# Side-chain swaps in a minibinder against bacterial flavin reductase

## The starting interface

The starting design was a 91-residue minibinder that laid the face of its β-sheet against a loop of a bacterial flavin reductase. All structures and outcomes described here are predictions from models, and none was tested in the laboratory.

Target sequence: MVKIGIILGSVREGRNGKAVADWALDKAAGFNKDIEASYELVDLADYDLPFLGKVPTEGQQKAISDWSEKIASFDGYIFITAEYNHGVAGAFKNALDFLKPEFKNKAVGFIGYGGLGAARSIENLRVVVAEQGLASVQRTVNLSLMTDFLNMSEFTPAEFHDAELIELLDQLLSWSKALKSIR

Starting binder sequence: EKVKLNAQGVTLEVKDGKAKVDGKEIKAEDAKKIFEELAKKFREEGFKRVEALLDNGPALVVQDAEGRFIQVYVKDNEVKAAAWPESEIHG

Binder Glu51 and Leu53, on strand 4, rested against target Thr147, while binder Val61 and Phe69, on strands 5 and 6, met target Met146. Further along strand 6, Gln71 hydrogen-bonded to the target backbone at Met146, Phe149 and Asn151, Tyr73 lay against target Leu150 and Asn151, and Lys75 formed a salt bridge with target Glu154. Binder Trp84 and Ile89 touched target Met152.

Each variant was made from the best design up to that point, called the working design, and compared with it.

## The sheet face against the target loop

Swapping alanine 59 to lysine, on binder strand 5, gave higher predicted affinity. Alanine had made no stable contact, whereas lysine ran alongside target residues Thr147 to Leu150 and hydrogen-bonded to the backbone of Thr147 and to both backbone and side chain of Thr156. Binder Asp55 also gained a hydrogen bond to the backbone of target Glu159, although this brought two negative charges close. Lysine's long, amine-tipped chain probably reached acceptors that a methyl group could not. The variant became the working design.

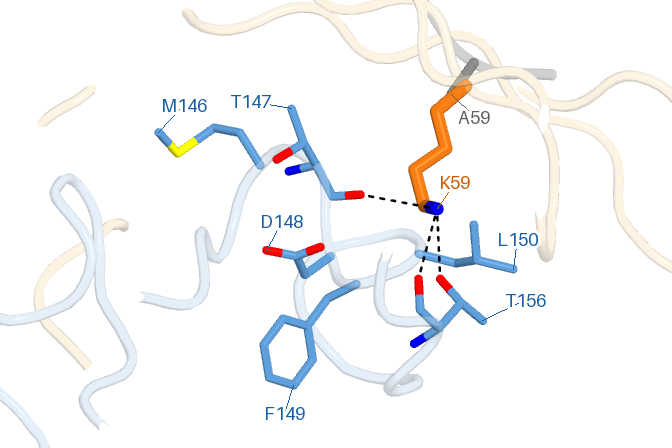
Alanine 59 to lysine, with the old side chain in gray, the new one in orange, and target Met146 to Leu150 and Thr156 in blue. Throughout, dashed lines are the polar contacts of just the one model drawn; a bond that most other predictions lack is treated as absent in the text.

With glutamine 71 changed to tyrosine on strand 6, the binder was predicted to bind far worse. Glutamine had bonded to the backbone of target Met146, Phe149 and Asn151, but the tyrosine variant could not be placed reliably on the target. A rigid ring presumably could not reproduce the hydrogen-bond geometry of a flexible amide.

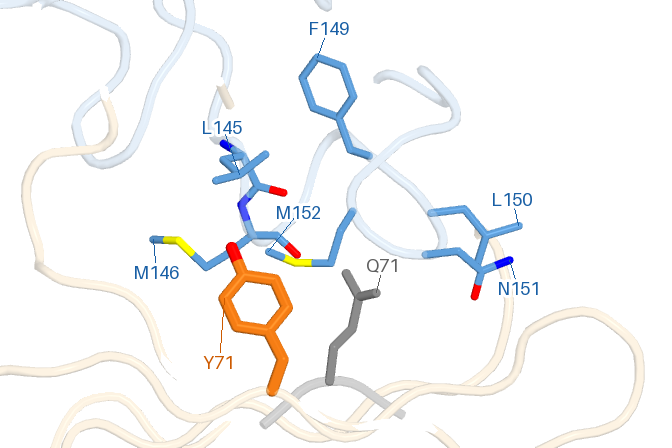
Glutamine 71 to tyrosine, beside target Met146, Phe149 and Asn151.

A variant combining glutamate 51 to leucine on strand 4 with tyrosine 73 to leucine on strand 6 had lower predicted affinity. Leu51 kept the contact with target Thr147 and added Met146, while Leu73 held target Leu150 but lost Asn151. Elsewhere, binder Gln71 and Lys80 picked up target Leu150 and binder Lys75 reached target Thr156, but binder Asp55 separated from target Glu159. The added packing may not have made up for the lost contacts, though neither swap could be blamed individually. Both were dropped.

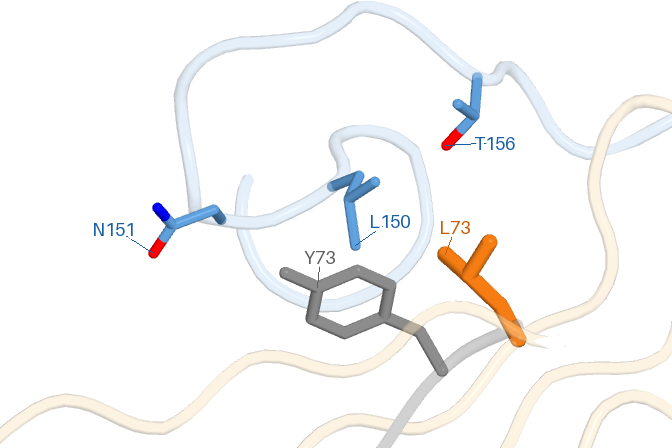
Tyrosine 73 to leucine, with target Leu150, Asn151 and Thr156.

When binder glutamine 71 was changed to arginine, predicted affinity was far lower. No dependable bound structure emerged to show what became of glutamine's backbone hydrogen bonds. Arginine is a good donor, but it is longer, charged and lacks the amide's acceptor oxygen, any of which might have spoiled the fit.

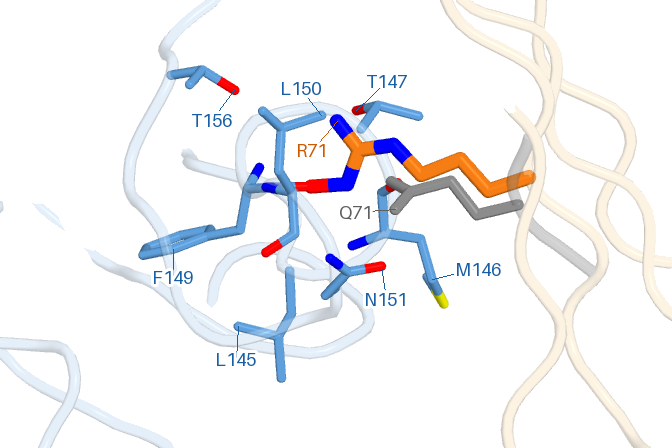
Glutamine 71 to arginine, near target Met146, Thr147, Phe149 and Asn151.

## The binder loop and the adjoining sheet

The swap of glycine 57 to histidine, in the binder loop between strands 4 and 5, produced a variant predicted to bind better. Glycine had only grazed target Leu150, whereas histidine settled against target Thr156. Binder Asn56 gave up its contact with Thr156 and its hydrogen bond to the backbone of target Pro157, and binder Lys59 lost touch with target Asp148. Having a side chain at position 57 to cover Thr156 apparently outweighed these losses. His57 joined Lys59 in the working design.

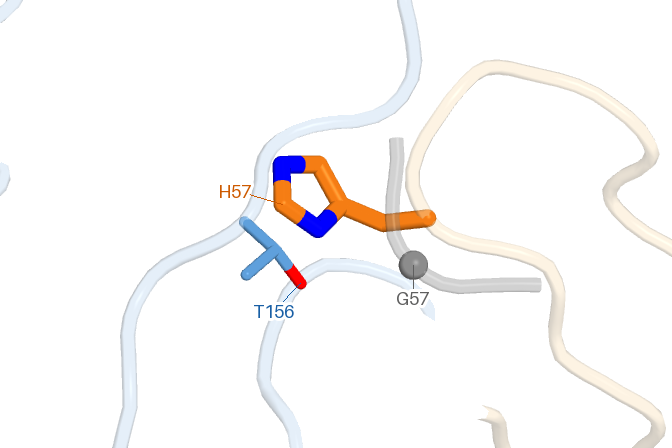
Glycine 57 to histidine, next to target Thr156.

Changing glutamate 51 to valine on strand 4, together with aspartate 55 to glutamate in the binder loop, left predicted affinity about the same. Valine met target Thr147 as glutamate had. Glu55 added a contact with target Ala158 but retained both the backbone hydrogen bond to target Glu159 and the nearness of their like charges. The largely unchanged contacts were consistent with the outcome, and neither swap was kept.

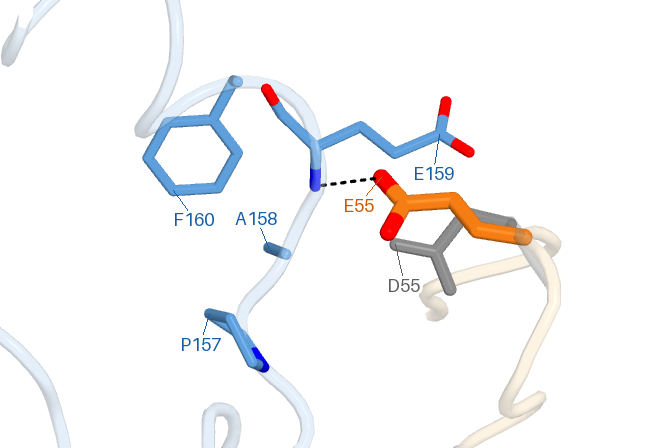
Aspartate 55 to glutamate, alongside target Pro157 to Phe160.

The variant with binder glutamine 71 changed to aspartate was predicted to bind far worse, and its position on the target was uncertain. Aspartate is shorter than glutamine, and its charged side chain cannot donate hydrogen bonds. It was probably a poor partner for the backbone carbonyls in the stretch that glutamine had bridged.

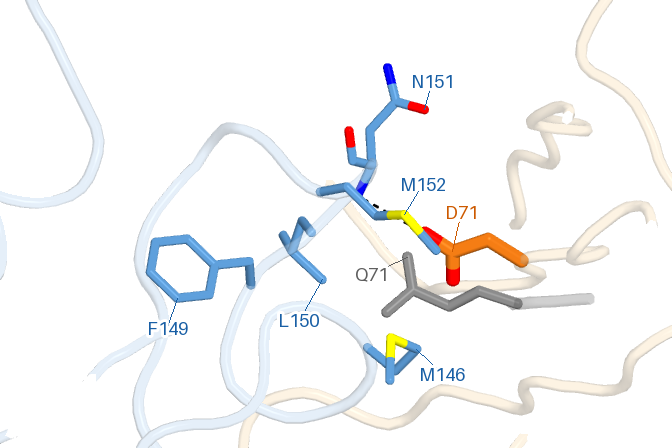
Glutamine 71 to aspartate, with target Met146 and Phe149 to Met152.

## The sheet, its loop and the C terminus

Leucine 53 to isoleucine on strand 4, paired with glycine 91 to alanine at the binder's C terminus, raised predicted affinity. Ile53 kept leucine's contact with target Thr147 and also reached Ala158, and binder Lys59 regained target Asp148. Gly91 had formed backbone-to-backbone hydrogen bonds with target residues Gly115 to Ala118, whereas Ala91 merely brushed target Tyr84. Isoleucine's β-branched shape suits a strand and may have fitted this site better, but neither swap was made alone, so the gain belonged to the pair. Both entered the working design.

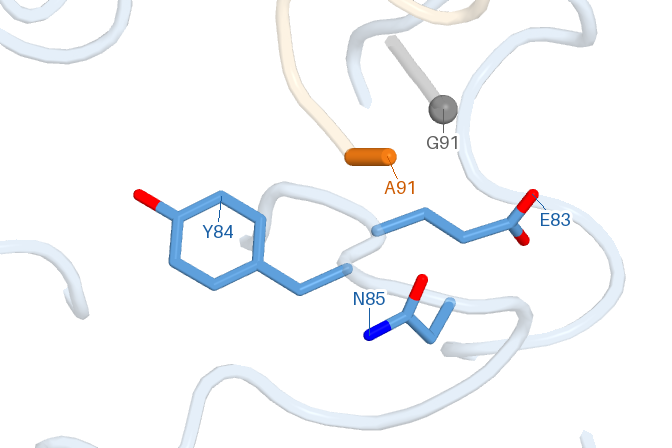
Glycine 91 to alanine, with the old binder laid onto the new pose, near target Glu83, Tyr84 and Asn85.

Predicted affinity was essentially unchanged by histidine 57 to glutamine in the binder loop. Glutamine lay against target Thr156 just as histidine had, which suggested that the contact did not need a ring. Binder Lys59 again let go of target Asp148, at no evident cost. The working design retained His57.

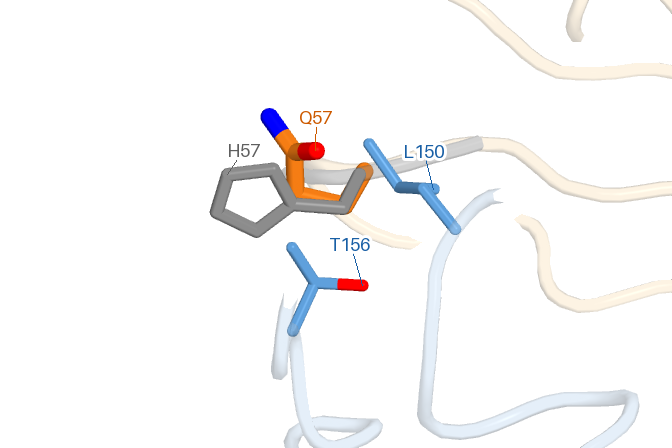
Histidine 57 to glutamine, with target Leu150 and Thr156.

Swapping binder glutamine 71 to leucine made predicted affinity far lower and left no trustworthy model of the complex. Leucine is close to glutamine in size but has no polar group to offer the target backbone. Taken with tyrosine, arginine and aspartate, it suggested that this site needed both the reach of glutamine and its ability to donate and accept hydrogen bonds.

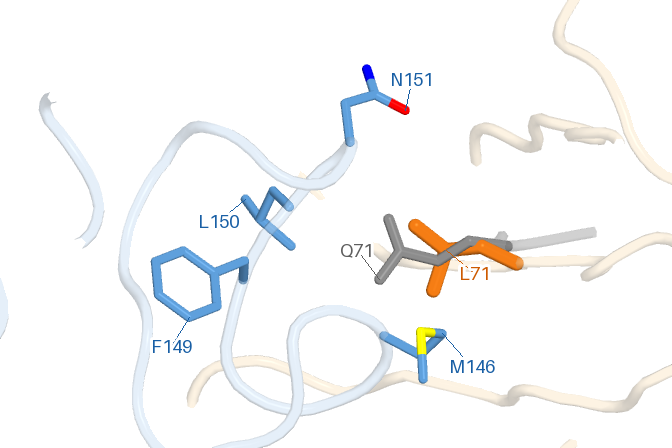
Glutamine 71 to leucine, among target Met146, Phe149, Leu150 and Asn151.

After isoleucine 53 was changed to tryptophan on strand 4, the binder was predicted to bind far worse. Tryptophan still touched target Thr147 and Ala158 and extended to Phe160, while binder Lys59 lost target Asp148. That loss had been tolerated before, so the contacts alone did not explain so large a drop. The bulky indole may have crowded the space between sheet and target loop.

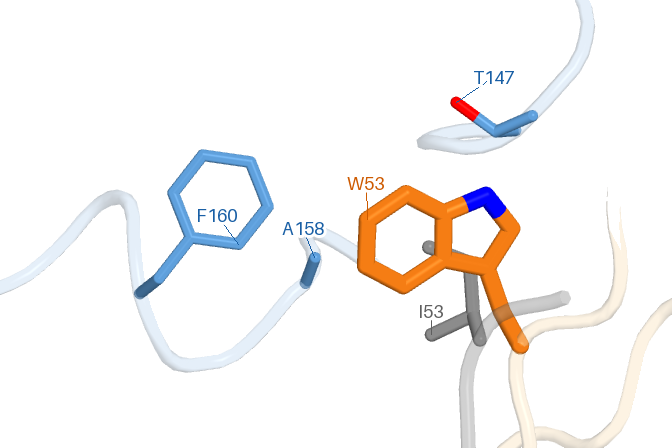
Isoleucine 53 to tryptophan, facing target Thr147, Ala158 and Phe160.

Isoleucine 53 to phenylalanine, made together with alanine 91 to leucine, also gave far lower predicted affinity. Phe53 met the same target residues as isoleucine, Thr147 and Ala158, and Leu91 made fuller contact with target Tyr84 than alanine had. Binder Lys59 and Ile89, however, parted from target Asp148 and Met152, respectively. An oversized ring at position 53 would agree with the tryptophan result, but the terminal leucine could also have contributed. Neither swap was carried forward.

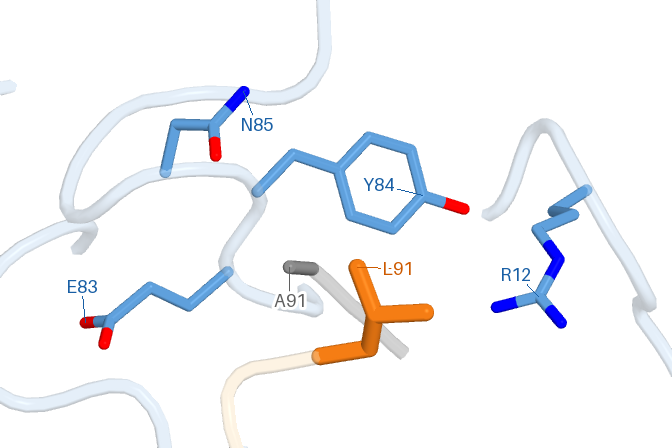
Alanine 91 to leucine, with target Arg12, Glu83, Tyr84 and Asn85.

## Around target Met146, Thr147 and Glu159

With phenylalanine 69 changed to isoleucine on strand 6, the binder was predicted to bind about as well as before. Both side chains rested on target Met146, whose flexible, nonpolar side chain seemed to accept an aromatic or an aliphatic partner. Phe69 stayed in the working design.

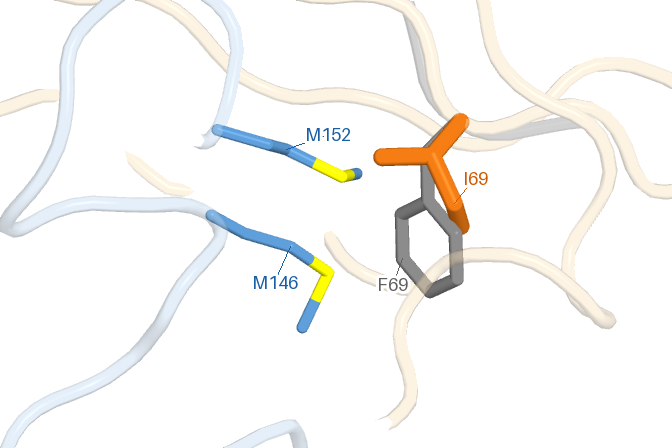
Phenylalanine 69 to isoleucine, beside target Met146 and Met152.

For binder isoleucine 53 to alanine, predicted affinity was far lower. Alanine lost target Ala158 and scarcely reached Thr147. The charges of binder Asp55 and target Glu159 were no longer close, but any relief evidently did not offset the missing packing. Alongside the aromatic variants, this pointed to a space that needed filling yet had limited room.

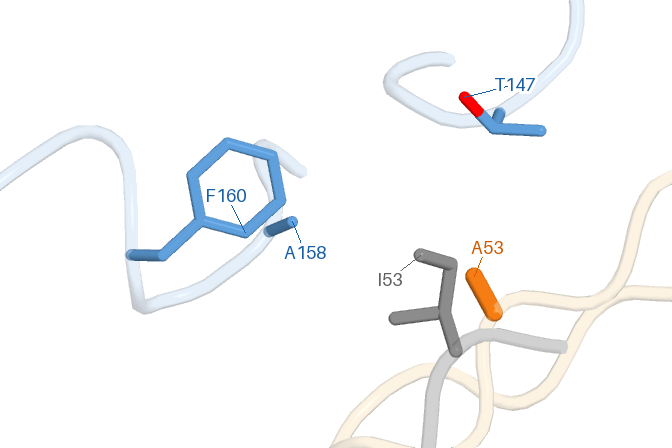
Isoleucine 53 to alanine, with target Thr147, Ala158 and Phe160.

Changing asparagine 56 to glycine in the binder loop gave a variant predicted to bind worse. Asparagine had hydrogen-bonded to target Glu159, with which glycine made only faint contact. Binder His57 gained a contact with target Leu150, and binder Lys59 lost target Asp148. The missing hydrogen bond, perhaps with a more flexible loop, was a plausible cause, and Asn56 was retained.

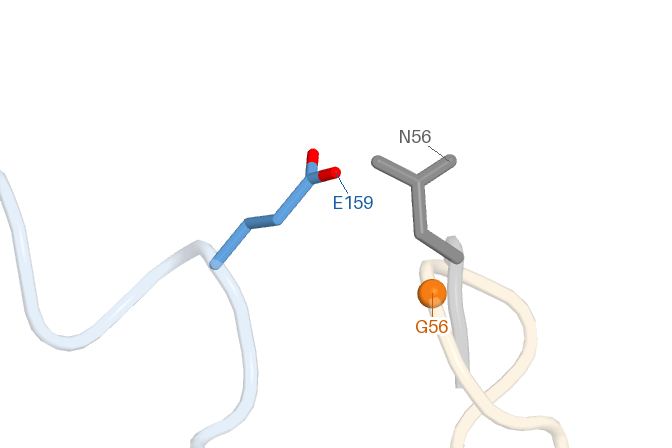
Asparagine 56 to glycine, next to target Glu159.

## The interface as a whole

The best design of the series carried leucine 53 to isoleucine, glycine 57 to histidine, alanine 59 to lysine and glycine 91 to alanine. It was predicted to bind far better than the starting design, and its interface was modelled with confidence.

Final binder sequence: EKVKLNAQGVTLEVKDGKAKVDGKEIKAEDAKKIFEELAKKFREEGFKRVEAILDNHPKLVVQDAEGRFIQVYVKDNEVKAAAWPESEIHA

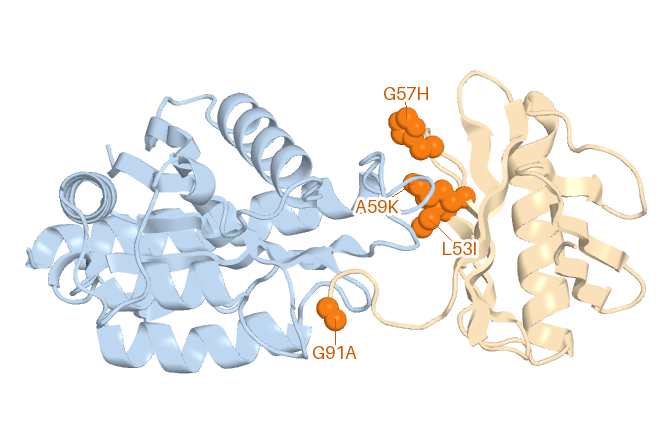
The whole final complex, with the target in pale blue, the binder in pale orange and the side chains that differ from the start as orange spheres.

The predictions favored a binder that engaged the target from Met146 to Glu159, using polar side chains to bond to its exposed backbone. Binder position 71 called for glutamine, since the aromatic, basic, acidic and aliphatic replacements all gave far lower predicted affinity. Position 59 benefited from lysine, a donor long enough to reach the backbone of target Thr147 and Thr156. Position 53 suited a medium-sized aliphatic residue, with isoleucine spanning target Thr147 and Ala158.

In the binder loop, the models preferred asparagine to glycine at position 56, facing target Glu159, and accepted histidine or glutamine at position 57, against target Thr156. Either phenylalanine or isoleucine served at binder position 69, against target Met146. The predictions argued against replacing Gln71, placing a very small or bulky aromatic residue at position 53, and using glycine at positions 56 or 57. They also gave little reason to seek extra contacts for their own sake, as several variants gained some and were still predicted to bind worse.